# Mutating an antibody against a GIY-YIG nuclease family protein

The target was a GIY-YIG nuclease family protein from a Betaproteobacteria bacterium, possibly a single domain of it. The binding site combined strand and loop residues with a neighbouring helix, and it was rich in basic side chains.

Target sequence: MAHLSTRALAARARAAKRWYVYLILCRRGAIYTGIARNVAVRYAQHVAGTGARYTHANPPSCLLVKFACLNQSEASRMEAAIKRLAASDKRKLVDKTGATVRKLLFG

Starting antibody Fv: VH: EVQLVESGGGLVQPGGSLRLSCAASGFTIRFYNMHWVRQAPGKGLEWVAYIDGLANIKYYADSVKGRFTISADTSKNTAYLQMNSLRAEDTAVYYCARANDKNDDFYIAYWGQGTLVTVSS VL: DIQMTQSPSSLSASVGDRVTITCRASQSIDSYLAWYQQKPGKAPKLLIYSASSLQSGVPSRFSGSRSGTDFTLTISSLQPEDFATYYCQQYDSSSYTFGQGTKVEIK

Folding the sequences together gives this model.
Amino acid sequence: MAHLSTRALAARARAAKRWYVYLILCRRGAIYTGIARNVAVRYAQHVAGTGARYTHANPPSCLLVKFACLNQSEASRMEAAIKRLAASDKRKLVDKTGATVRKLLFG
Amino acid sequence: EVQLVESGGGLVQPGGSLRLSCAASGFTIRFYNMHWVRQAPGKGLEWVAYIDGLANIKYYADSVKGRFTISADTSKNTAYLQMNSLRAEDTAVYYCARANDKNDDFYIAYWGQGTLVTVSS
Amino acid sequence: DIQMTQSPSSLSASVGDRVTITCRASQSIDSYLAWYQQKPGKAPKLLIYSASSLQSGVPSRFSGSRSGTDFTLTISSLQPEDFATYYCQQYDSSSYTFGQGTKVEIK
């Protein structure tokens, strides 16, 4: 069994706390924005109809993109900012990096 | 200004194939739902297919499933309808259309002028 | 696929008449219904979306309403330029089905 340094353990702890902002394409072309630590698990909940009221009423078609965030606070800020965008502007985020998205939203 | 220009219509024999094109301008098709709607001479409108270019998700009317393929080429800003195993009842004017993208309400809002497809012996 | 049953197939009316056209959906479609006008040789024109929302530039004599799965297009005072065929279309499901159409002829 390999021993991990204190620095390596701290890096693993930071990675385990990472949050993501994600976009889901839903029925009729709508975009759902959410945050999670484990996007795959959260997406499965949305597919099962147990994730959110919105995605229960508007079933997911696919997971479009996720952006890594430092913590839950940053993820919440990004989520709120993305939710204020028009549908076409949300769709344009799919082709962008998280760094570019932060610049577009927060300047 | 949003513009949709269909092309590629013509006369084709039953069992033949044809590819329709829809050249779009004023917007980038990758970010919108693109539709094909047809109208047989003297008949009503029939929805045929749409593509969500963002996820490359495609939907078809039962009457064309397995025979028609909708696609989009972002580099050419053009949507396509590949029509195979054509039948006389596929004779129609084919319209390209784009859905609205505001307020998460995706009704068809923009129409091209149409291109005529005639399937005849 | 959701079937849209439109009635009547045709009607004749005088200028100034109140005209009512109905569509029935084969299942609930919420308010995801649009109305189109089509004149001979031309592409369809959007009149109403979301069952009752008037498209920009469309005269206020056009209105739409919903009662359950029954939808109504009303022209409050028919004008000569309203000679056309009218179609309902559901956009709740992925299939975007049209009604059969109603031809309005002006006497």

Every structure and outcome described here was computed, and none was measured. Numbering runs sequentially along each chain. Antibody residues are marked VH or VL, and unmarked residues belong to the target.

At the start, VH CDR-H1 lay against the helix spanning Ser88 to Asp95, while CDR-H2 touched Leu25, Leu64, Arg91 and Val94. CDR-H3 reached Arg28 to Ala30, Ala87 and Ser88, and VL met Arg27 and Arg28. Each design was compared with the parent sequence, meaning the best one up to that point.

## 1. VL position 92

The first mutation changed VL aspartate 92 to glutamate. In CDR-L3, the aspartate formed salt bridges and backbone hydrogen bonds with Arg27 and Arg28.

The design scored above the start and became the parent sequence. VL Glu92 kept the same contacts, and its extra methylene may have let the carboxylate reach the arginines more comfortably. Elsewhere, VH Asp104 gained a salt bridge with Lys90, while VH Asp101 lost contact with Ser88.

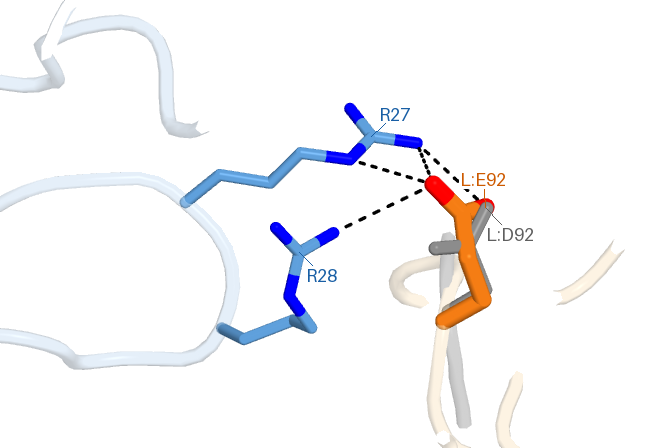
VL aspartate 92 to glutamate beside Arg27 and Arg28, with the old side chain gray, the new one orange and target residues blue. Here and below, any dashes link polar atoms that lie close in one sampled model; some don't hold up in repeat predictions, and the text doesn't count them.

## 2. VH positions 52 and 106

This design paired VH aspartate 52 to lysine with VH phenylalanine 106 to isoleucine. The aspartate, in CDR-H2, lay against Leu25 and formed a salt bridge with Arg91. The phenylalanine, in CDR-H3, touched Ala87.

The pair was predicted to be very harmful, and no reliable complex emerged. A lysine facing Arg91 would replace attraction with repulsion, although the isoleucine may also have contributed.

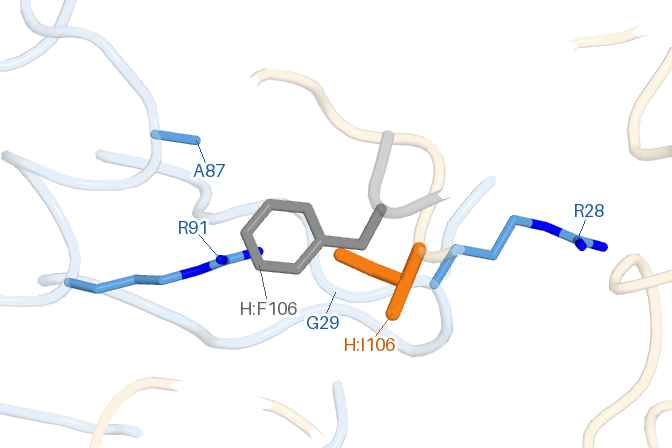
VH phenylalanine 106 to isoleucine, with Arg28, Gly29, Ala87 and Arg91.

## 3. VL position 92

Changing VL glutamate 92 to alanine removed the carboxylate that paired with Arg27 and Arg28.

This single mutation was expected to hurt badly, leaving the antibody's placement uncertain. Alanine retains a backbone for hydrogen bonding, so the loss of side-chain charge and reach was the likely cause.

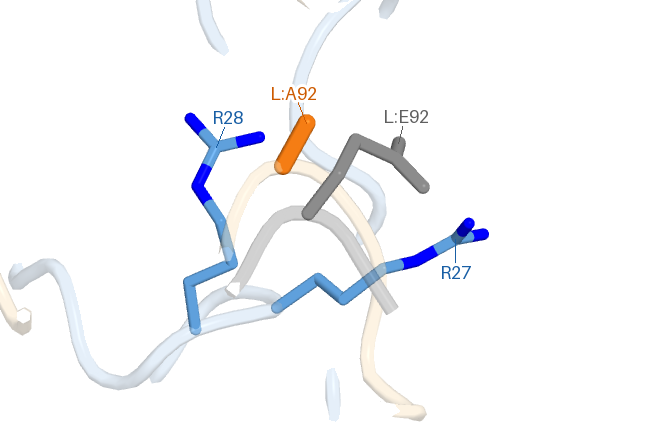
VL glutamate 92 to alanine, with Arg27 and Arg28.

## 4. VH position 31 and VL position 92

Here VH phenylalanine 31 to glycine accompanied VL glutamate 92 to glycine. The CDR-H1 ring rested on Arg91, Lys92 and Asp95, and the glutamate engaged Arg27 and Arg28.

The design scored far below the parent sequence and had no dependable binding mode. Glycine removes the side chain and loosens the backbone. Given the alanine result, the VL mutation might have been enough by itself.

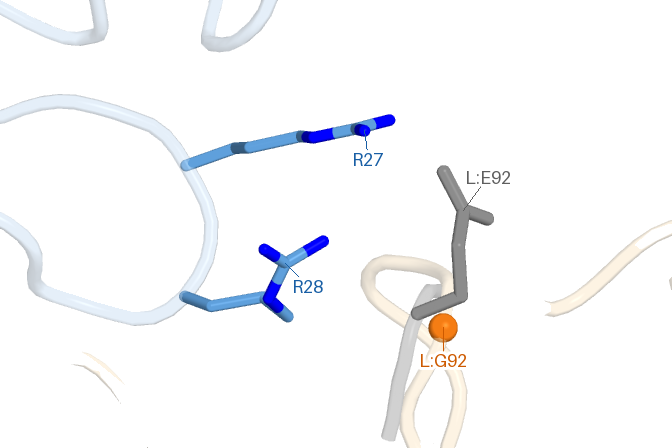
VL glutamate 92 to glycine, with Arg27 and Arg28.

## 5. VH positions 30 and 106

The mutations were VH arginine 30 to threonine and VH phenylalanine 106 to aspartate. The CDR-H1 arginine formed a salt bridge with Asp95, and the phenylalanine contacted Ala87.

Together they were predicted to be strongly harmful, with no trustworthy structure for the complex. Threonine cannot make the salt bridge, and a carboxylate at VH 106 may have been costly to bury.

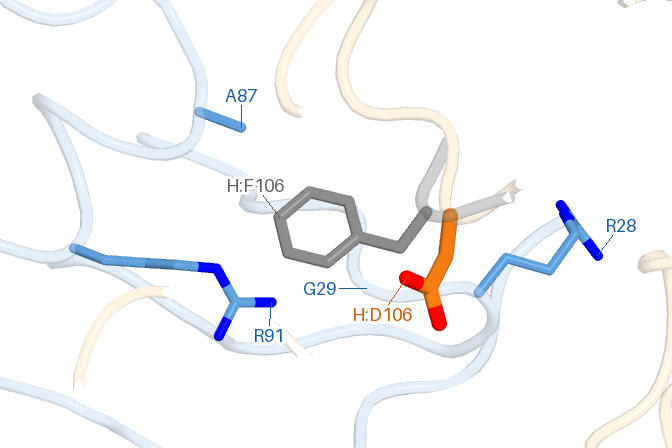
VH phenylalanine 106 to aspartate, with Arg28, Gly29, Ala87 and Arg91.

## 6. VH position 52 and VL position 92

VH aspartate 52 to asparagine neutralized the partner of Arg91, while VL glutamate 92 to aspartate shortened the acid facing Arg27 and Arg28.

The result scored well below the parent sequence and could not be placed with confidence. Since the starting antibody had accommodated VL Asp92, suspicion fell mainly on the lost charge at VH 52.

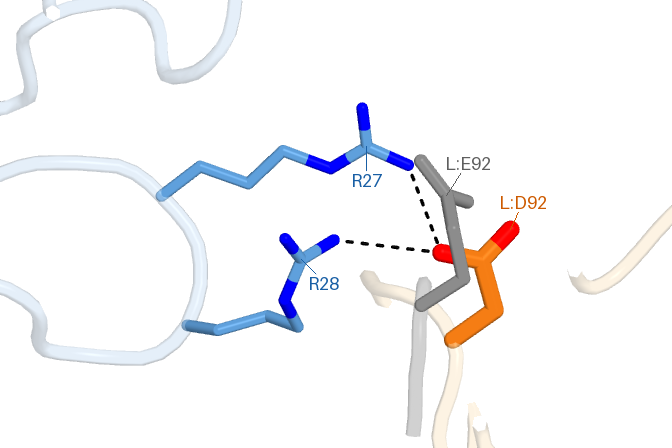
VL glutamate 92 to aspartate, with Arg27 and Arg28.

## 7. VH positions 30 and 52

This design combined VH arginine 30 to proline with VH aspartate 52 to asparagine. The original residues formed salt bridges with Asp95 and Arg91, respectively.

The combination was expected to hurt severely, and its orientation on the target was unresolved. Losing charge pairing along the helix was a plausible cause, and proline may also have distorted CDR-H1.

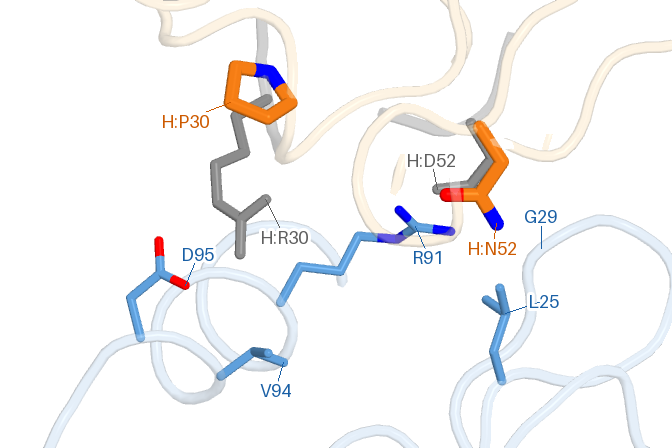
VH aspartate 52 to asparagine and VH arginine 30 to proline, overlaid on the parent pose with Leu25, Gly29, Arg91, Val94 and Asp95.

## 8. VH positions 30 and 57

VH arginine 30 to threonine was next tried with VH isoleucine 57 to valine. The arginine paired with Asp95, whereas the CDR-H2 isoleucine only grazed Leu25 and Ser61.

Predicted to be very harmful, this design also lacked a credible complex. The valine was a conservative change at the periphery, which pointed toward the missing arginine without proving it responsible.

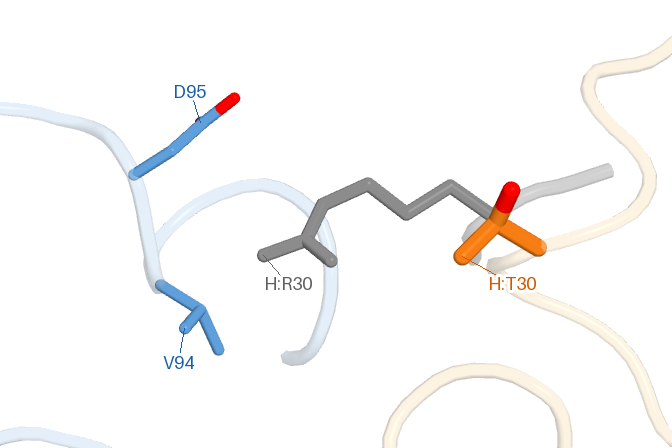
VH arginine 30 to threonine, with Val94 and Asp95.

## 9. VH positions 33 and 59

Two conservative mutations came together: VH asparagine 33 to glutamine and VH tyrosine 59 to phenylalanine. The CDR-H1 asparagine brushed Arg28, Gly29 and Arg91, and the CDR-H2 tyrosine had no consistent target contact.

The pair was expected to help, and both mutations entered the parent sequence. VH Gln33 hydrogen-bonded to the Arg28 backbone, probably thanks to its longer reach, while VH Phe59 made no lasting contact. VH Phe31 gained a backbone hydrogen bond to Arg91, and VH Asp101 returned to Ser88. However, VH Tyr32 left Ser88, VH Asp104 left Lys90 and VH Phe106 left Ala87. Neither mutation could be credited alone.

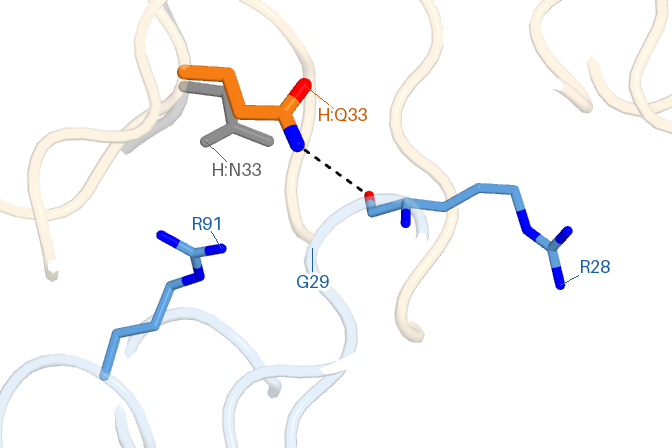
VH asparagine 33 to glutamine, with Arg28, Gly29 and Arg91.

## 10. VH position 104

The sole mutation was VH aspartate 104 to valine, at a CDR-H3 residue that lay against Ala30.

It scored below the parent sequence and was dropped. The valine found no stable contact, and VH Tyr32 replaced VH Asp101 against Ser88. An acid probably suited this spot better because Lys90 was nearby, although the parent model lacked that salt bridge.

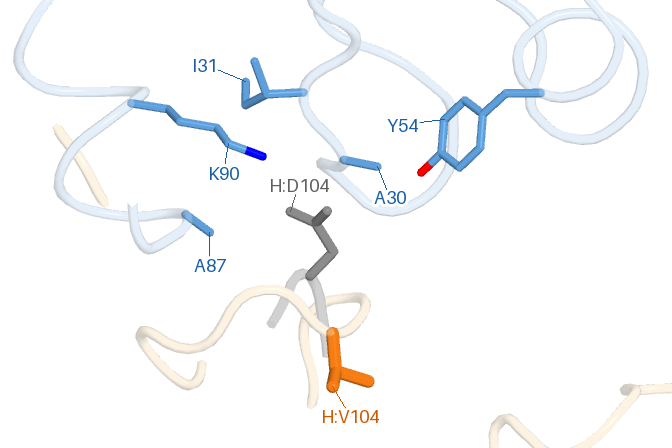
VH aspartate 104 to valine, with Ala30, Ile31, Tyr54, Ala87 and Lys90.

## 11. VH positions 57 and 101

This design carried VH isoleucine 57 to serine and VH aspartate 101 to asparagine. The isoleucine lightly touched Leu25 and Ser61, and the CDR-H3 aspartate sat against Ser88.

The mutations were predicted to be harmful. VH Ser57 still skimmed Leu25, and VH Asn101 stayed on Ser88. VH Phe106 gained contact with Arg91, but VH Gln33 lost its hydrogen bond to Arg28. These modest shifts did not clearly explain the decline.

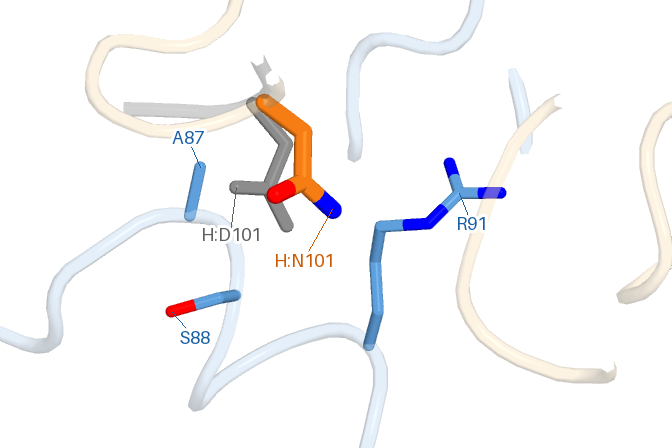
VH aspartate 101 to asparagine, with Ala87, Ser88 and Arg91.

## 12. VH position 31 and VL position 92

VH phenylalanine 31 to tyrosine was joined by VL glutamate 92 to tyrosine. The phenylalanine covered Arg91, Lys92 and Asp95 and made a backbone hydrogen bond to Arg91. The glutamate formed salt bridges with Arg27 and Arg28.

The pair was expected to hurt. VH Tyr31 stayed against Arg91 and Lys92 and hydrogen-bonded to Asp95, but lost the backbone bond. VH Tyr32 regained Ser88. VL Tyr92 retained only a backbone hydrogen bond to Arg28, so the missing salt bridges may have outweighed any gain.

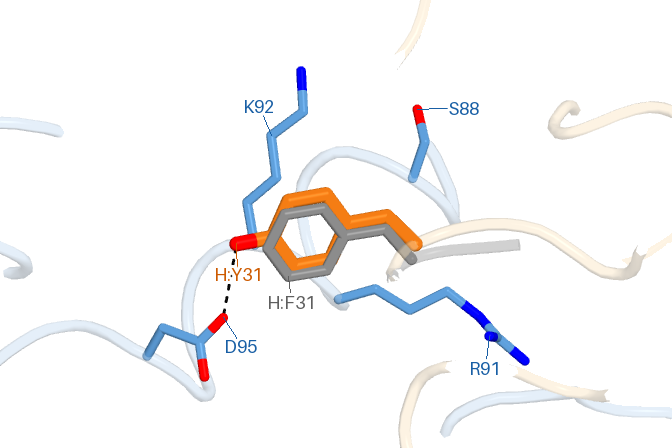
VH phenylalanine 31 to tyrosine, with Ser88, Arg91, Lys92 and Asp95.

## 13. VH positions 54 and 101

The mutations here were VH leucine 54 to isoleucine and VH aspartate 101 to phenylalanine. The CDR-H2 leucine nestled among Leu64, Arg91 and Val94, and the aspartate touched Ser88.

Scoring far below the parent sequence, the design yielded no convincing complex. Isoleucine branches closer to the backbone and may have fitted the hydrophobic patch poorly, or the bulky ring may have crowded Ser88.

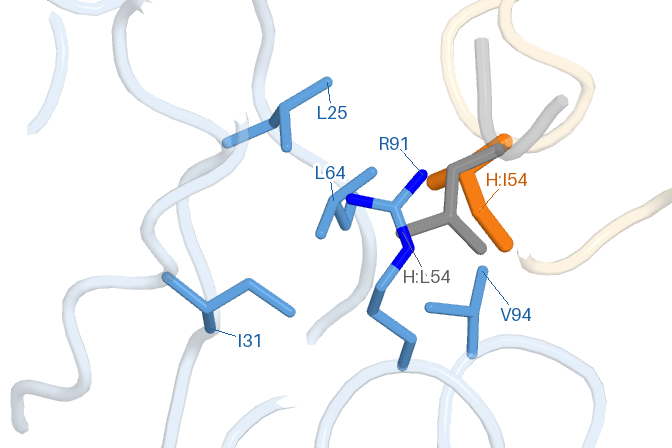
VH leucine 54 to isoleucine, with Leu25, Ile31, Leu64, Arg91 and Val94.

## 14. VH position 101 and VL position 92

VH aspartate 101 to glutamate lengthened the acid beside Ser88, and VL glutamate 92 to aspartate shortened the one beside Arg27 and Arg28.

Although charge was conserved, the pair was predicted to be very harmful. VH Glu101 shifted to Ala87, and VL Asp92 kept only a backbone hydrogen bond to Arg27. New contacts from VH Asp104 to Tyr54 and VH Phe106 to Arg91 did not compensate. Side-chain length apparently mattered as well as charge.

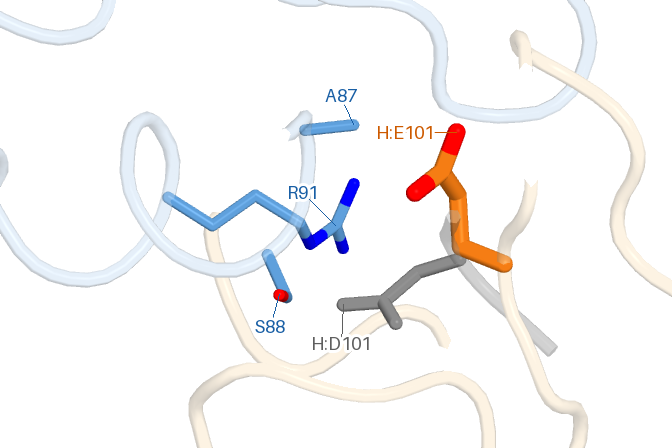
VH aspartate 101 to glutamate, with Ala87, Ser88 and Arg91.

## 15. VH positions 31 and 106

This design combined VH phenylalanine 31 to tyrosine with VH phenylalanine 106 to glutamine. The first ring lay on Arg91, Lys92 and Asp95, and the second on Arg28, Gly29 and Ala30.

It scored far above the parent sequence, and both mutations were kept. VH Tyr31 preserved the packing and the backbone bond to Arg91 while adding a hydrogen bond to Asp95. VH Gln106 lay against Arg28 and Gly29 and formed a main-chain hydrogen bond with Arg28.

VH Asp101 and VH Lys102 gained main-chain bonds with Ala87, and VH Tyr32 settled on Ser88. VH Gln33 lost its bond to Arg28, and VH Asp101 no longer packed against Ser88. The slimmer glutamine may have let CDR-H3 sit closer, but its effect could not be separated from the tyrosine's.

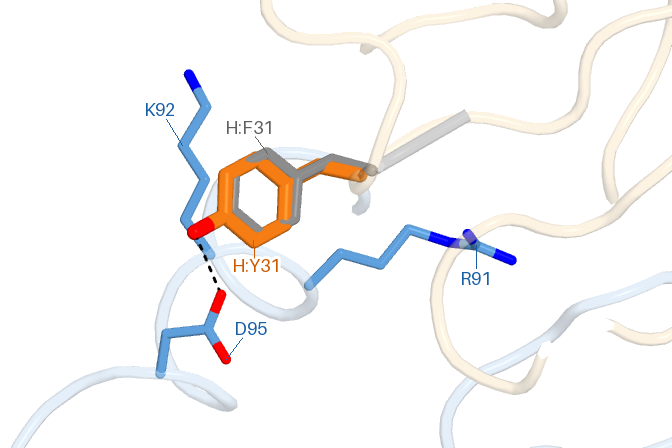
VH phenylalanine 31 to tyrosine, with Arg91, Lys92 and Asp95.

## What the predictions favor

Design 15 was the best overall, scoring far above the start with a confidently modelled interface. It carried VL Glu92 and VH Tyr31, Gln33, Phe59 and Gln106.

Final antibody Fv: VH: EVQLVESGGGLVQPGGSLRLSCAASGFTIRYYQMHWVRQAPGKGLEWVAYIDGLANIKFYADSVKGRFTISADTSKNTAYLQMNSLRAEDTAVYYCARANDKNDDQYIAYWGQGTLVTVSS VL: DIQMTQSPSSLSASVGDRVTITCRASQSIDSYLAWYQQKPGKAPKLLIYSASSLQSGVPSRFSGSRSGTDFTLTISSLQPEDFATYYCQQYESSSYTFGQGTKVEIK

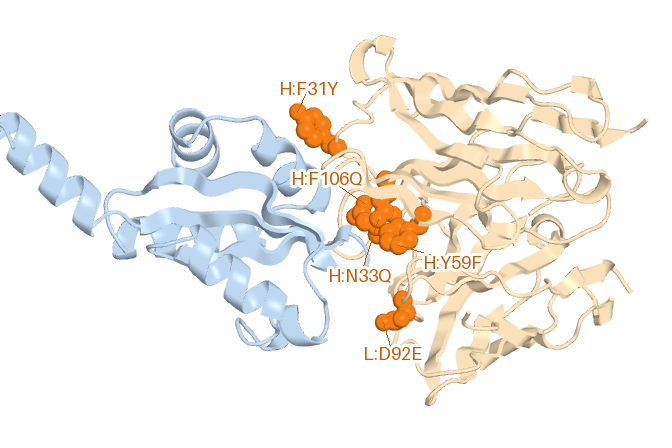
The final complex, with the target pale blue, the antibody pale orange and mutated side chains as orange spheres.

The predictions favored acids facing the target's basic residues. The clearest case was glutamate at VL 92, against Arg27 and Arg28. In the final model, VH Asp52 paired with Arg91, VH Asp104 with Lys90 and VH Asp105 with Arg28, while VH Arg30 supplied the opposite charge for Asp95.

The helix also appeared to suit an aromatic ring at VH 31, with a hydroxyl for Asp95, and leucine at VH 54 against Leu64 and Val94. Aspartate at VH 101 and glutamine at VH 106 accompanied close backbone pairing with Ala87, Ser88 and Arg28. VL Tyr32 added packing and a hydrogen bond at Arg28.

The predictions argued against shortening or neutralizing VL Glu92 and against valine at VH 104. Designs that replaced VH Arg30, Asp52, Leu54 or Asp101 also fared worse, though always with a second mutation, so the case for keeping each of those residues was less direct.